Designing a small helical binder for a DUF433 protein

The surface to be covered on the target, a DUF433 domain-containing protein, is mostly helical. Leucines, isoleucines and a tyrosine lie among small alanine and glycine residues, while the ends of the chain add polar and charged groups. The binder is an 89-residue miniprotein that lays its first two helices across this patch.

Target sequence: MKQRELLNRISINPNICFGKPCIRGHRIWVSLILDFLASGTSIPELLEEYPQLQPEDIYACIAYGAAMSSDRYFN

Starting binder sequence: SKEMQEALAQFVKQIMRIVKAILKDIREALQKDGSAKVKKEQKEIHQIMEEIFNTFKETAQKHAPEDKEAKQLIKEIEQLIKQIKELLQ

Here is the predicted structure of the unmutated complex.
């Protein structure tokens, strides 16, 4: 269930975010969220910075990164 | 190319470090509060992290089988998943 449903929270639109993967309905790059997490920013801190987001949006970014590396590699 | 394969390996390890940190938070929350409400909330997150981990564990093992950090991350994540499952019982 969870990973496929989470991926629906990510959009790719050439007219939004320069065509890069973004959280649906927000102009926030997946890569930006992943960079924050990798640098040690906690999910509560991210949600304070981006109060429009839900925890599931953050999980979706993580799931997208995992899916992207797996799909590209197994194809 | 070698550069692209190394970048992929570093990206996979980055994702694993993120998953590990979240699993640690889940374990701590369950250790502090074993109520049914907390268990339900944390179980959902735990299942998501486990699915994500299983998605690319094979990728890391296939393409970085001798990467010491990746091996250690996989071991630690598997231990956290097991511990959390026990706490959720």

All structures and outcomes here are computed rather than measured, with effects on binding judged by scoring the interfaces of predicted complexes.

At the start, the binder's first helix meets target Leu34, Leu37, Ala38, Ile43, Ile62, Gly65 and Ser69. Its second helix covers target Gln3, Leu6, Tyr59, Ile62, Ala63 and Ala66. Each round makes one mutation in the running best and is compared with it.

Round 1. Binder Ile45, in the second helix, rests against target Tyr59. What happens on mutating Ile45 to Pro?

Prediction: The variant is far less likely to bind, by the model, which cannot place it reliably on the target. Proline lacks the backbone hydrogen that a helix uses for hydrogen bonding, so it probably distorts this stretch as well as removing the isoleucine contact.

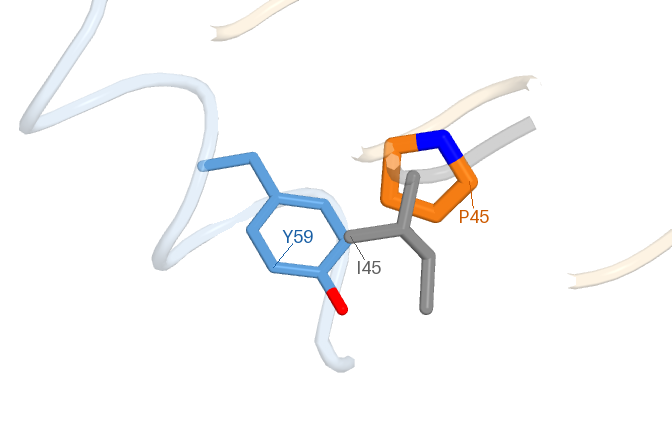
Ile45 to Pro, overlaid on the earlier design's pose beside target Tyr59, with the old side chain gray, the new one orange and the target blue. Throughout, dashed lines are the polar contacts of just the one model drawn; the text counts only contacts that most of the models share.

Round 2. Further along the second helix, binder Thr55 forms a hydrogen bond with target Gln3. How does Thr55 to Ile fare?

Prediction: It is computed to be strongly unfavorable, and no trustworthy arrangement of the complex emerges. Isoleucine is branched like threonine but is larger and has no hydroxyl, which suggests that a small polar residue suits this spot.

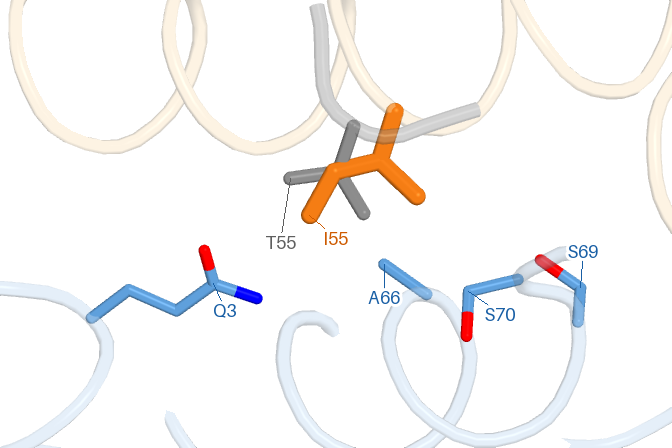
Thr55 to Ile, with target Gln3, Ala66, Ser69 and Ser70.

Round 3. Binder Glu51, also in the second helix, hydrogen bonds to the backbone of target Gln3. What does Glu51 to Phe do?

Prediction: It comes out far behind, with the binder's placement left uncertain. A phenyl ring cannot replace a carboxylate as a hydrogen bond acceptor, so the beginning of the target chain may lose an anchor.

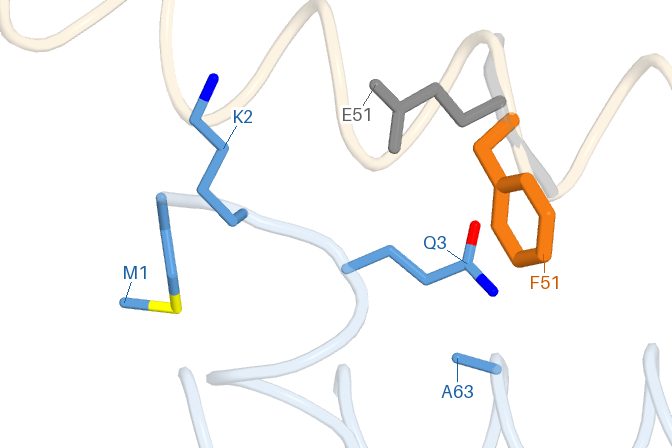
Glu51 to Phe, with target Met1, Lys2, Gln3 and Ala63.

Round 4. In the first helix, binder Gln14 lies against target Ala38. How does the model rate Gln14 to Met?

Prediction: The mutation is predicted to be helpful, and Met14 joins the running best. It keeps the contact with Ala38, whose methyl group probably pairs better with a nonpolar side chain than with an amide. Elsewhere, binder Glu51 gains a hydrogen bond to the backbone of target Lys2.

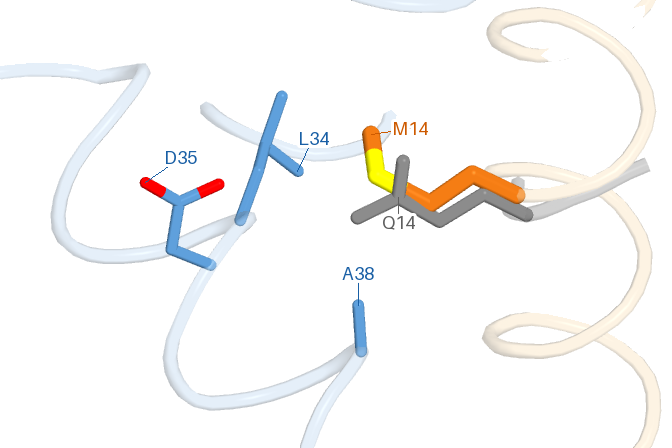
Gln14 to Met, with target Leu34, Asp35 and Ala38.

Round 5. Binder Val19, in the first helix, only grazes target Ile62. What follows from Val19 to Ala?

Prediction: The variant is far inferior by the score. Alanine makes no lasting target contact, and binder Glu51 loses its bond to target Lys2. These changes seem small for so large an effect, so valine may also support the binder's own helix packing.

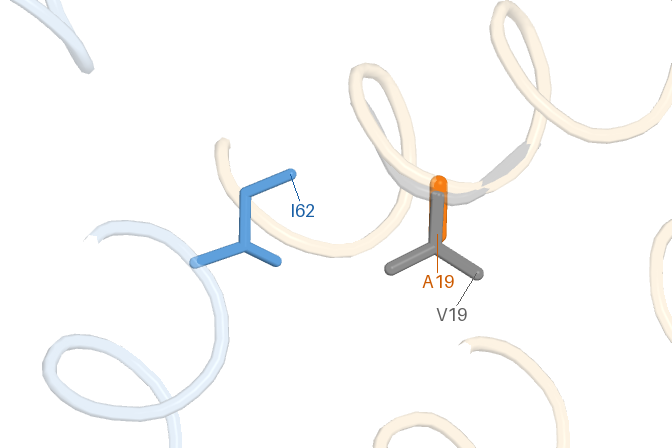
Val19 to Ala, with target Ile62.

Round 6. Binder Met4, early in the first helix, has no consistent contact with the target. What is the effect of Met4 to Trp?

Prediction: It is predicted to be harmful. The tryptophan brushes target Phe74, while binder Leu8 loses its contact with that ring. The bulky indole may disturb its neighbors, though the contacts alone do not establish the cause.

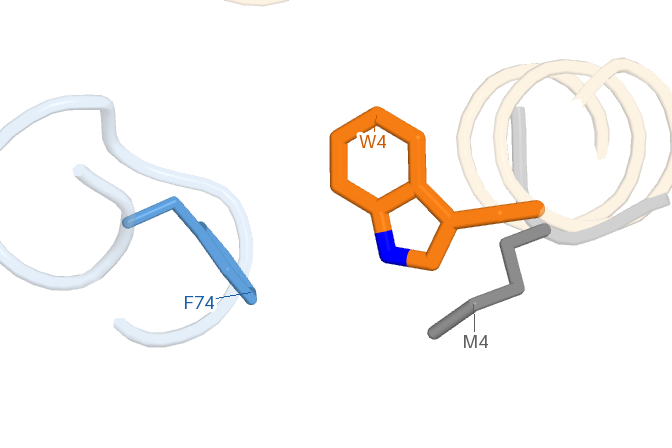
Met4 to Trp, with target Phe74.

Round 7. Binder Thr55 still hydrogen bonds to target Gln3. Where does Thr55 to His, a polar ring, land?

Prediction: It falls far behind the running best. Histidine also bonds to Gln3, although the link from binder Glu51 to target Lys2 disappears. A hydrogen bond alone is apparently not enough here, and threonine's compact shape probably matters too.

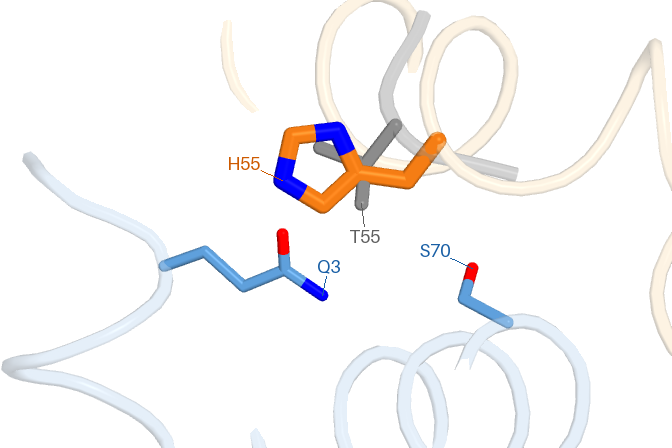
Thr55 to His, with target Gln3 and Ser70.

Round 8. Binder Met4 remains without a regular partner on the target. What about Met4 to Gln?

Prediction: The two designs are about level by the score, so methionine stays. The new residue makes a hydrogen bond to target Tyr73 that involves the backbone, while binder Leu8 parts from target Phe74 and binder Glu51 loses its bond to target Lys2. The gain and losses may cancel, or each may count for little.

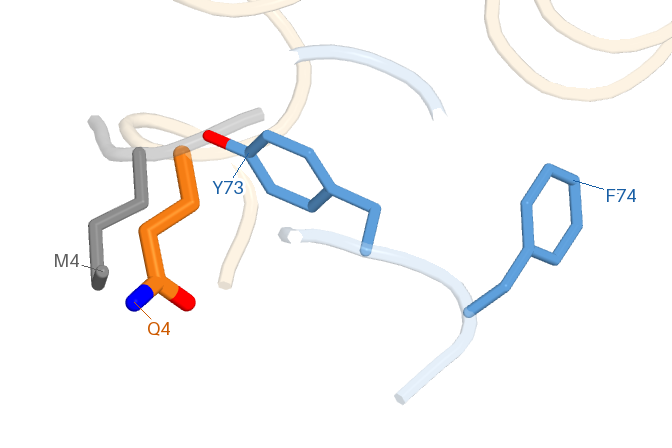
Met4 to Gln, with target Tyr73 and Phe74.

Round 9. Binder Ile15, in the first helix, sits against target Leu34 and Gly65. What comes of Ile15 to Leu, which rearranges the same atoms?

Prediction: Leucine comes out ahead and is carried forward. It keeps both contacts and also reaches target Ala66, though binder Leu8 loses touch with target Phe74. Branching further from the backbone probably fits this shallow glycine and alanine surface better, and leucine is also more at home in a helix.

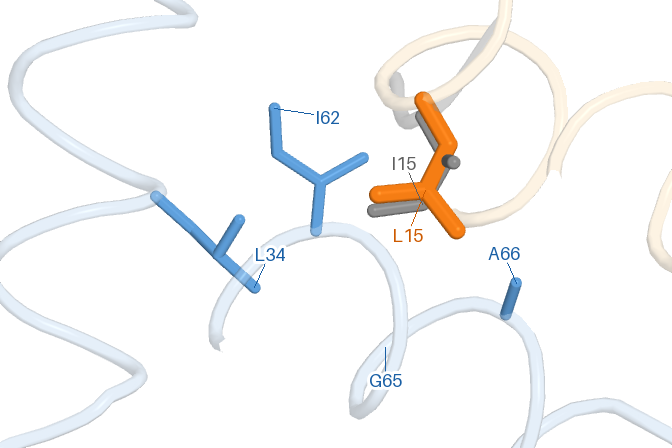
Ile15 to Leu, with target Leu34, Ile62, Gly65 and Ala66.

Round 10. Late in the second helix, binder Lys62 forms a salt bridge with target Asp71. How does Lys62 to Tyr compare?

Prediction: The mutation is predicted to be harmless but brings no gain, and it is not kept. Tyrosine finds no stable target contact, which suggests that this salt bridge contributes little, as is common for charge pairs exposed to water.

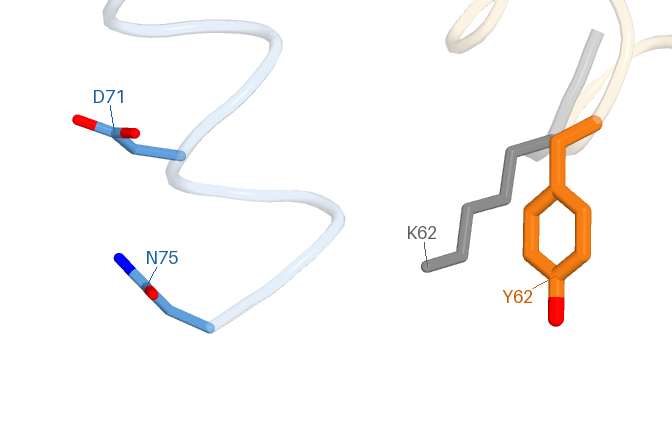
Lys62 to Tyr, with target Asp71 and Asn75.

Round 11. Binder Leu8, in the first helix, touches target Ser69. What happens when Leu8 to Arg puts a charge there?

Prediction: The variant is more likely to bind, by the model, and becomes the running best. Arginine retains Ser69, lies against target Phe74 and forms a salt bridge with target Asp71, while binder Thr59 loses contact with Ser69. Its long carbon stem and charged tip probably suit a loop that offers both a ring and an acid.

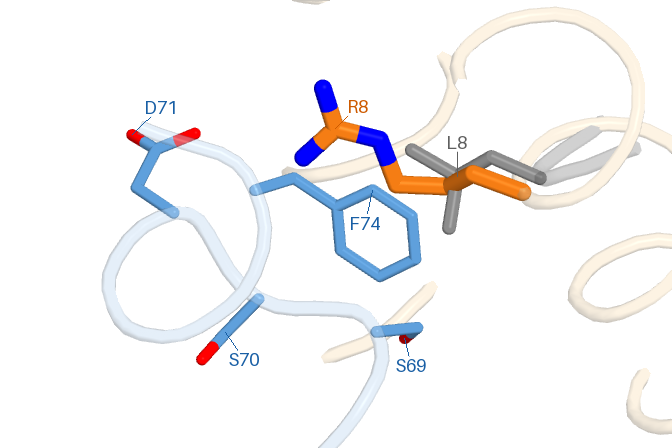
Leu8 to Arg, with target Ser69, Ser70, Asp71 and Phe74.

Round 12. Binder Leu15 now meets target Leu34, Gly65 and Ala66. How does this site respond to Leu15 to Phe?

Prediction: The change is computed to be highly unfavorable. The ring keeps Leu34 and Gly65 but loses Ala66. Binder Arg8, Met49 and Phe56 gain contacts, yet binder Phe11 leaves target Leu34 and binder Ile48 leaves target Lys2. Such scattered changes suggest that the ring is too large and shifts how both helices sit.

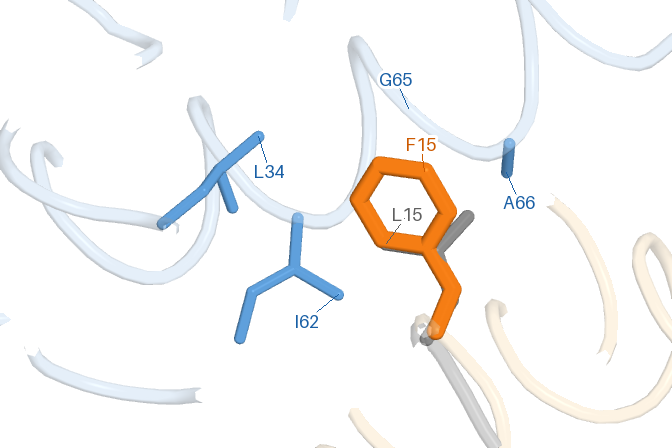
Leu15 to Phe, with target Leu34, Ile62, Gly65 and Ala66.

Round 13. In the present running best, binder Thr55 bonds to target Gln3 and also touches target Ala66. How does Thr55 to Ile fare in this setting?

Prediction: It is inferior by the score, though by less than before. Isoleucine rests against both residues without the hydrogen bond, and target Ala66 gains contact with binder Phe56 while losing binder Leu15. Together with the histidine result, this suggests that the site needs both small size and a polar group.

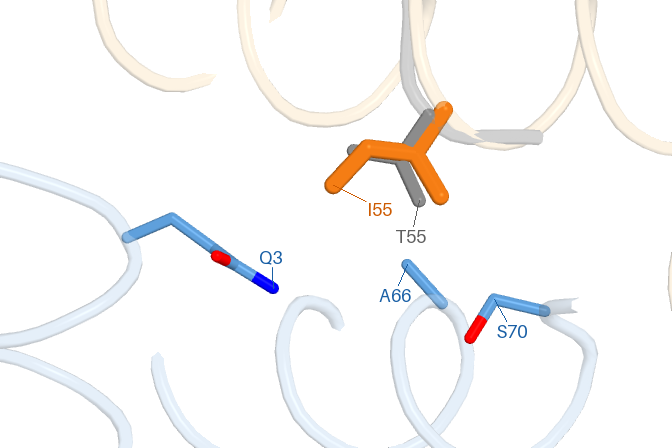
Thr55 to Ile, with target Gln3, Ala66 and Ser70.

Round 14. Binder His63, in the second helix, hydrogen bonds to target Asp71. What does His63 to Lys bring?

Prediction: It is computed to be about neutral, and histidine remains. Lysine only skims Asp71, while binder Arg8 gains a hydrogen bond to the backbone of target Ser70 and binder Phe56 settles against target Ala66. These additions may offset the lost bond.

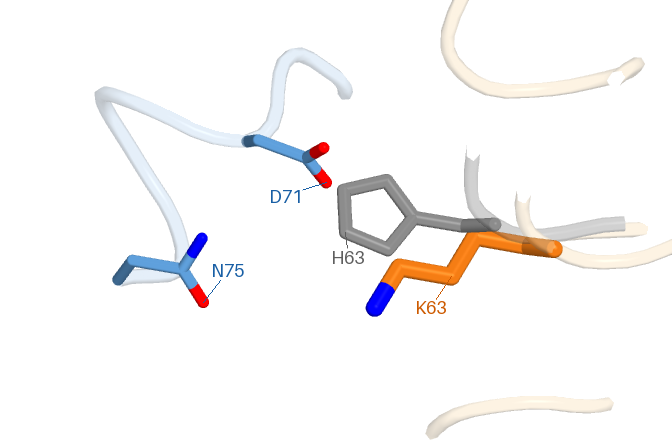
His63 to Lys, with target Asp71 and Asn75.

Round 15. Binder Met4 now makes glancing contact with target Phe74. What if Met4 to Gly removes its side chain?

Prediction: The variant comes out roughly even and is set aside. Glycine has no persistent target contact, so methionine's light touch probably adds little.

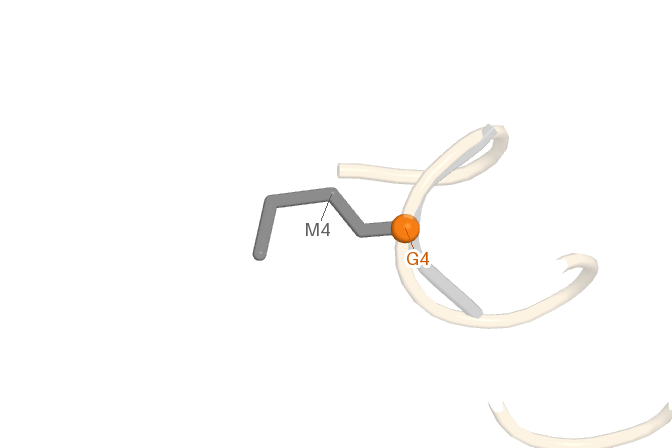
Met4 to Gly, with no target residue near enough to draw.

Round 16. Binder Phe11, in the first helix, covers target Leu34, Gly65 and Ser69. What results when Phe11 to Tyr adds a hydroxyl?

Prediction: It is neither superior nor inferior by the score, so phenylalanine stays. Tyrosine keeps Gly65 and Ser69 but gives up Leu34. Binder Phe56 gains target Ile62 and Ala66, binder Leu15 loses Ala66, and binder Glu44 approaches the like charge of target Glu56. These shifts plausibly balance out.

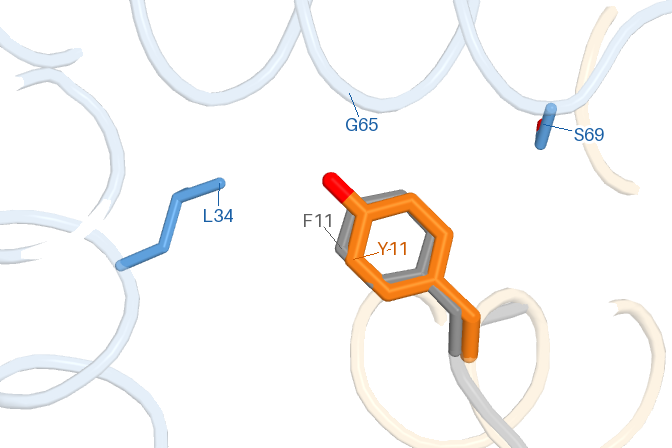
Phe11 to Tyr, with target Leu34, Gly65 and Ser69.

Round 17. Binder Phe56, in the second helix, makes only faint contact with target Ala66. Which way does Phe56 to Leu go?

Prediction: It is computed to be favorable, and Leu56 enters the running best. Leucine sits firmly against Ala66, and binder Ile52 gains a backbone hydrogen bond with target Gln3. The smaller side chain probably lets the helix settle more snugly onto the target.

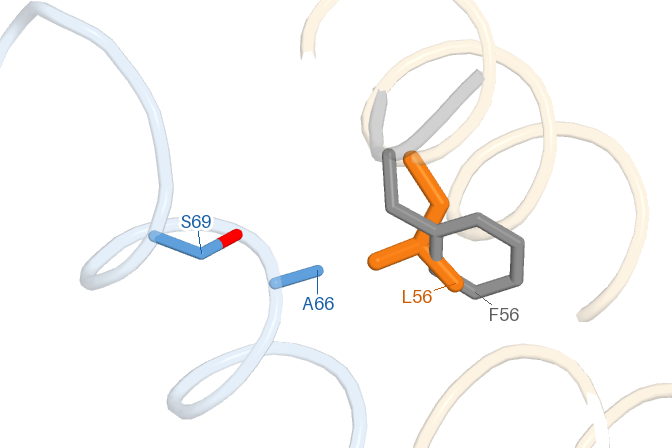
Phe56 to Leu, with target Ala66 and Ser69.

Round 18. Binder Met4 still just reaches target Phe74. With Arg8 and Leu56 now in the binder, what does Met4 to Trp do?

Prediction: This time it is predicted to be harmless, without a benefit, and methionine is retained. Tryptophan holds no regular target contact. Its earlier penalty may have depended on the surrounding residues, but several have changed since, so none can be singled out.

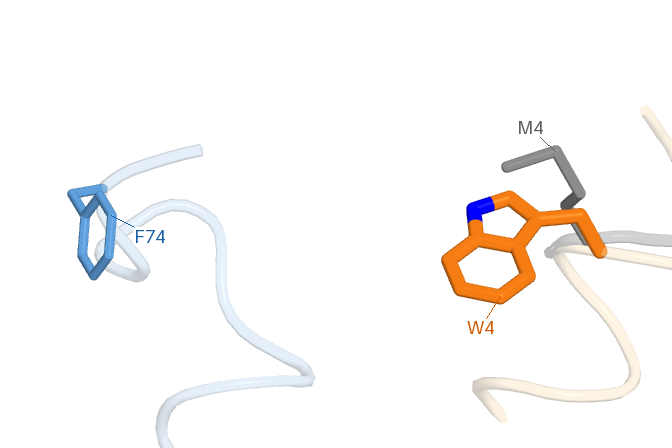
Met4 to Trp, beside target Phe74.

The best design of the series combines Leu8 to Arg, Gln14 to Met, Ile15 to Leu and Phe56 to Leu. It comes out far ahead of the start in the prediction, and its interface is modelled with confidence.

Final binder sequence: SKEMQEARAQFVKMLMRIVKAILKDIREALQKDGSAKVKKEQKEIHQIMEEIFNTLKETAQKHAPEDKEAKQLIKEIEQLIKQIKELLQ

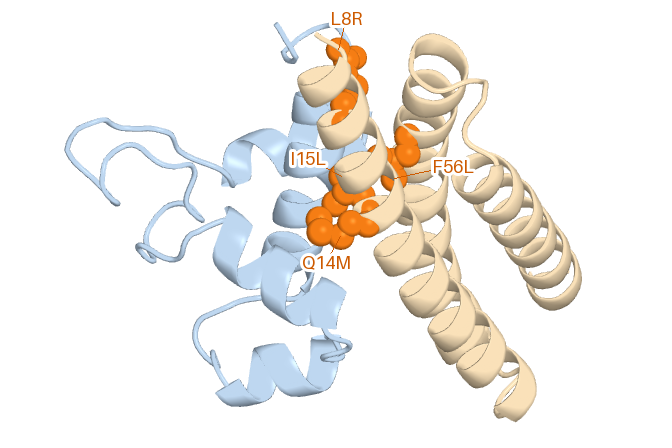
The whole final complex, with the target pale blue, the binder pale orange and the side chains that differ from the start as orange spheres.

Against this target, the predictions favor a nonpolar center with carefully sized side chains. Leucines at binder positions 15 and 56 suit the shallow surface around target Ala66 better than phenylalanines, methionine at 14 suits target Ala38, and position 11 takes either phenylalanine or tyrosine. Binder Ile18, Ile22, Ile45, Ile48, Met49 and Ile52 complete the cover over target Leu37, Ile43, Tyr59 and Ile62, although of these only Ile45 is tested.

Around that center, the predictions favor particular polar partners: glutamate at binder position 51 for the backbone of target Gln3, a compact threonine at 55 to bond with the same residue, and arginine at 8 for target Asp71 and Phe74. Binder positions 62 and 63 tolerate the replacements tried, and position 4 mostly does. The model counts against proline at binder position 45, trimming Val19 to alanine, phenylalanine at 15 or 51, and bulkier residues at 55, even one that keeps the hydrogen bond.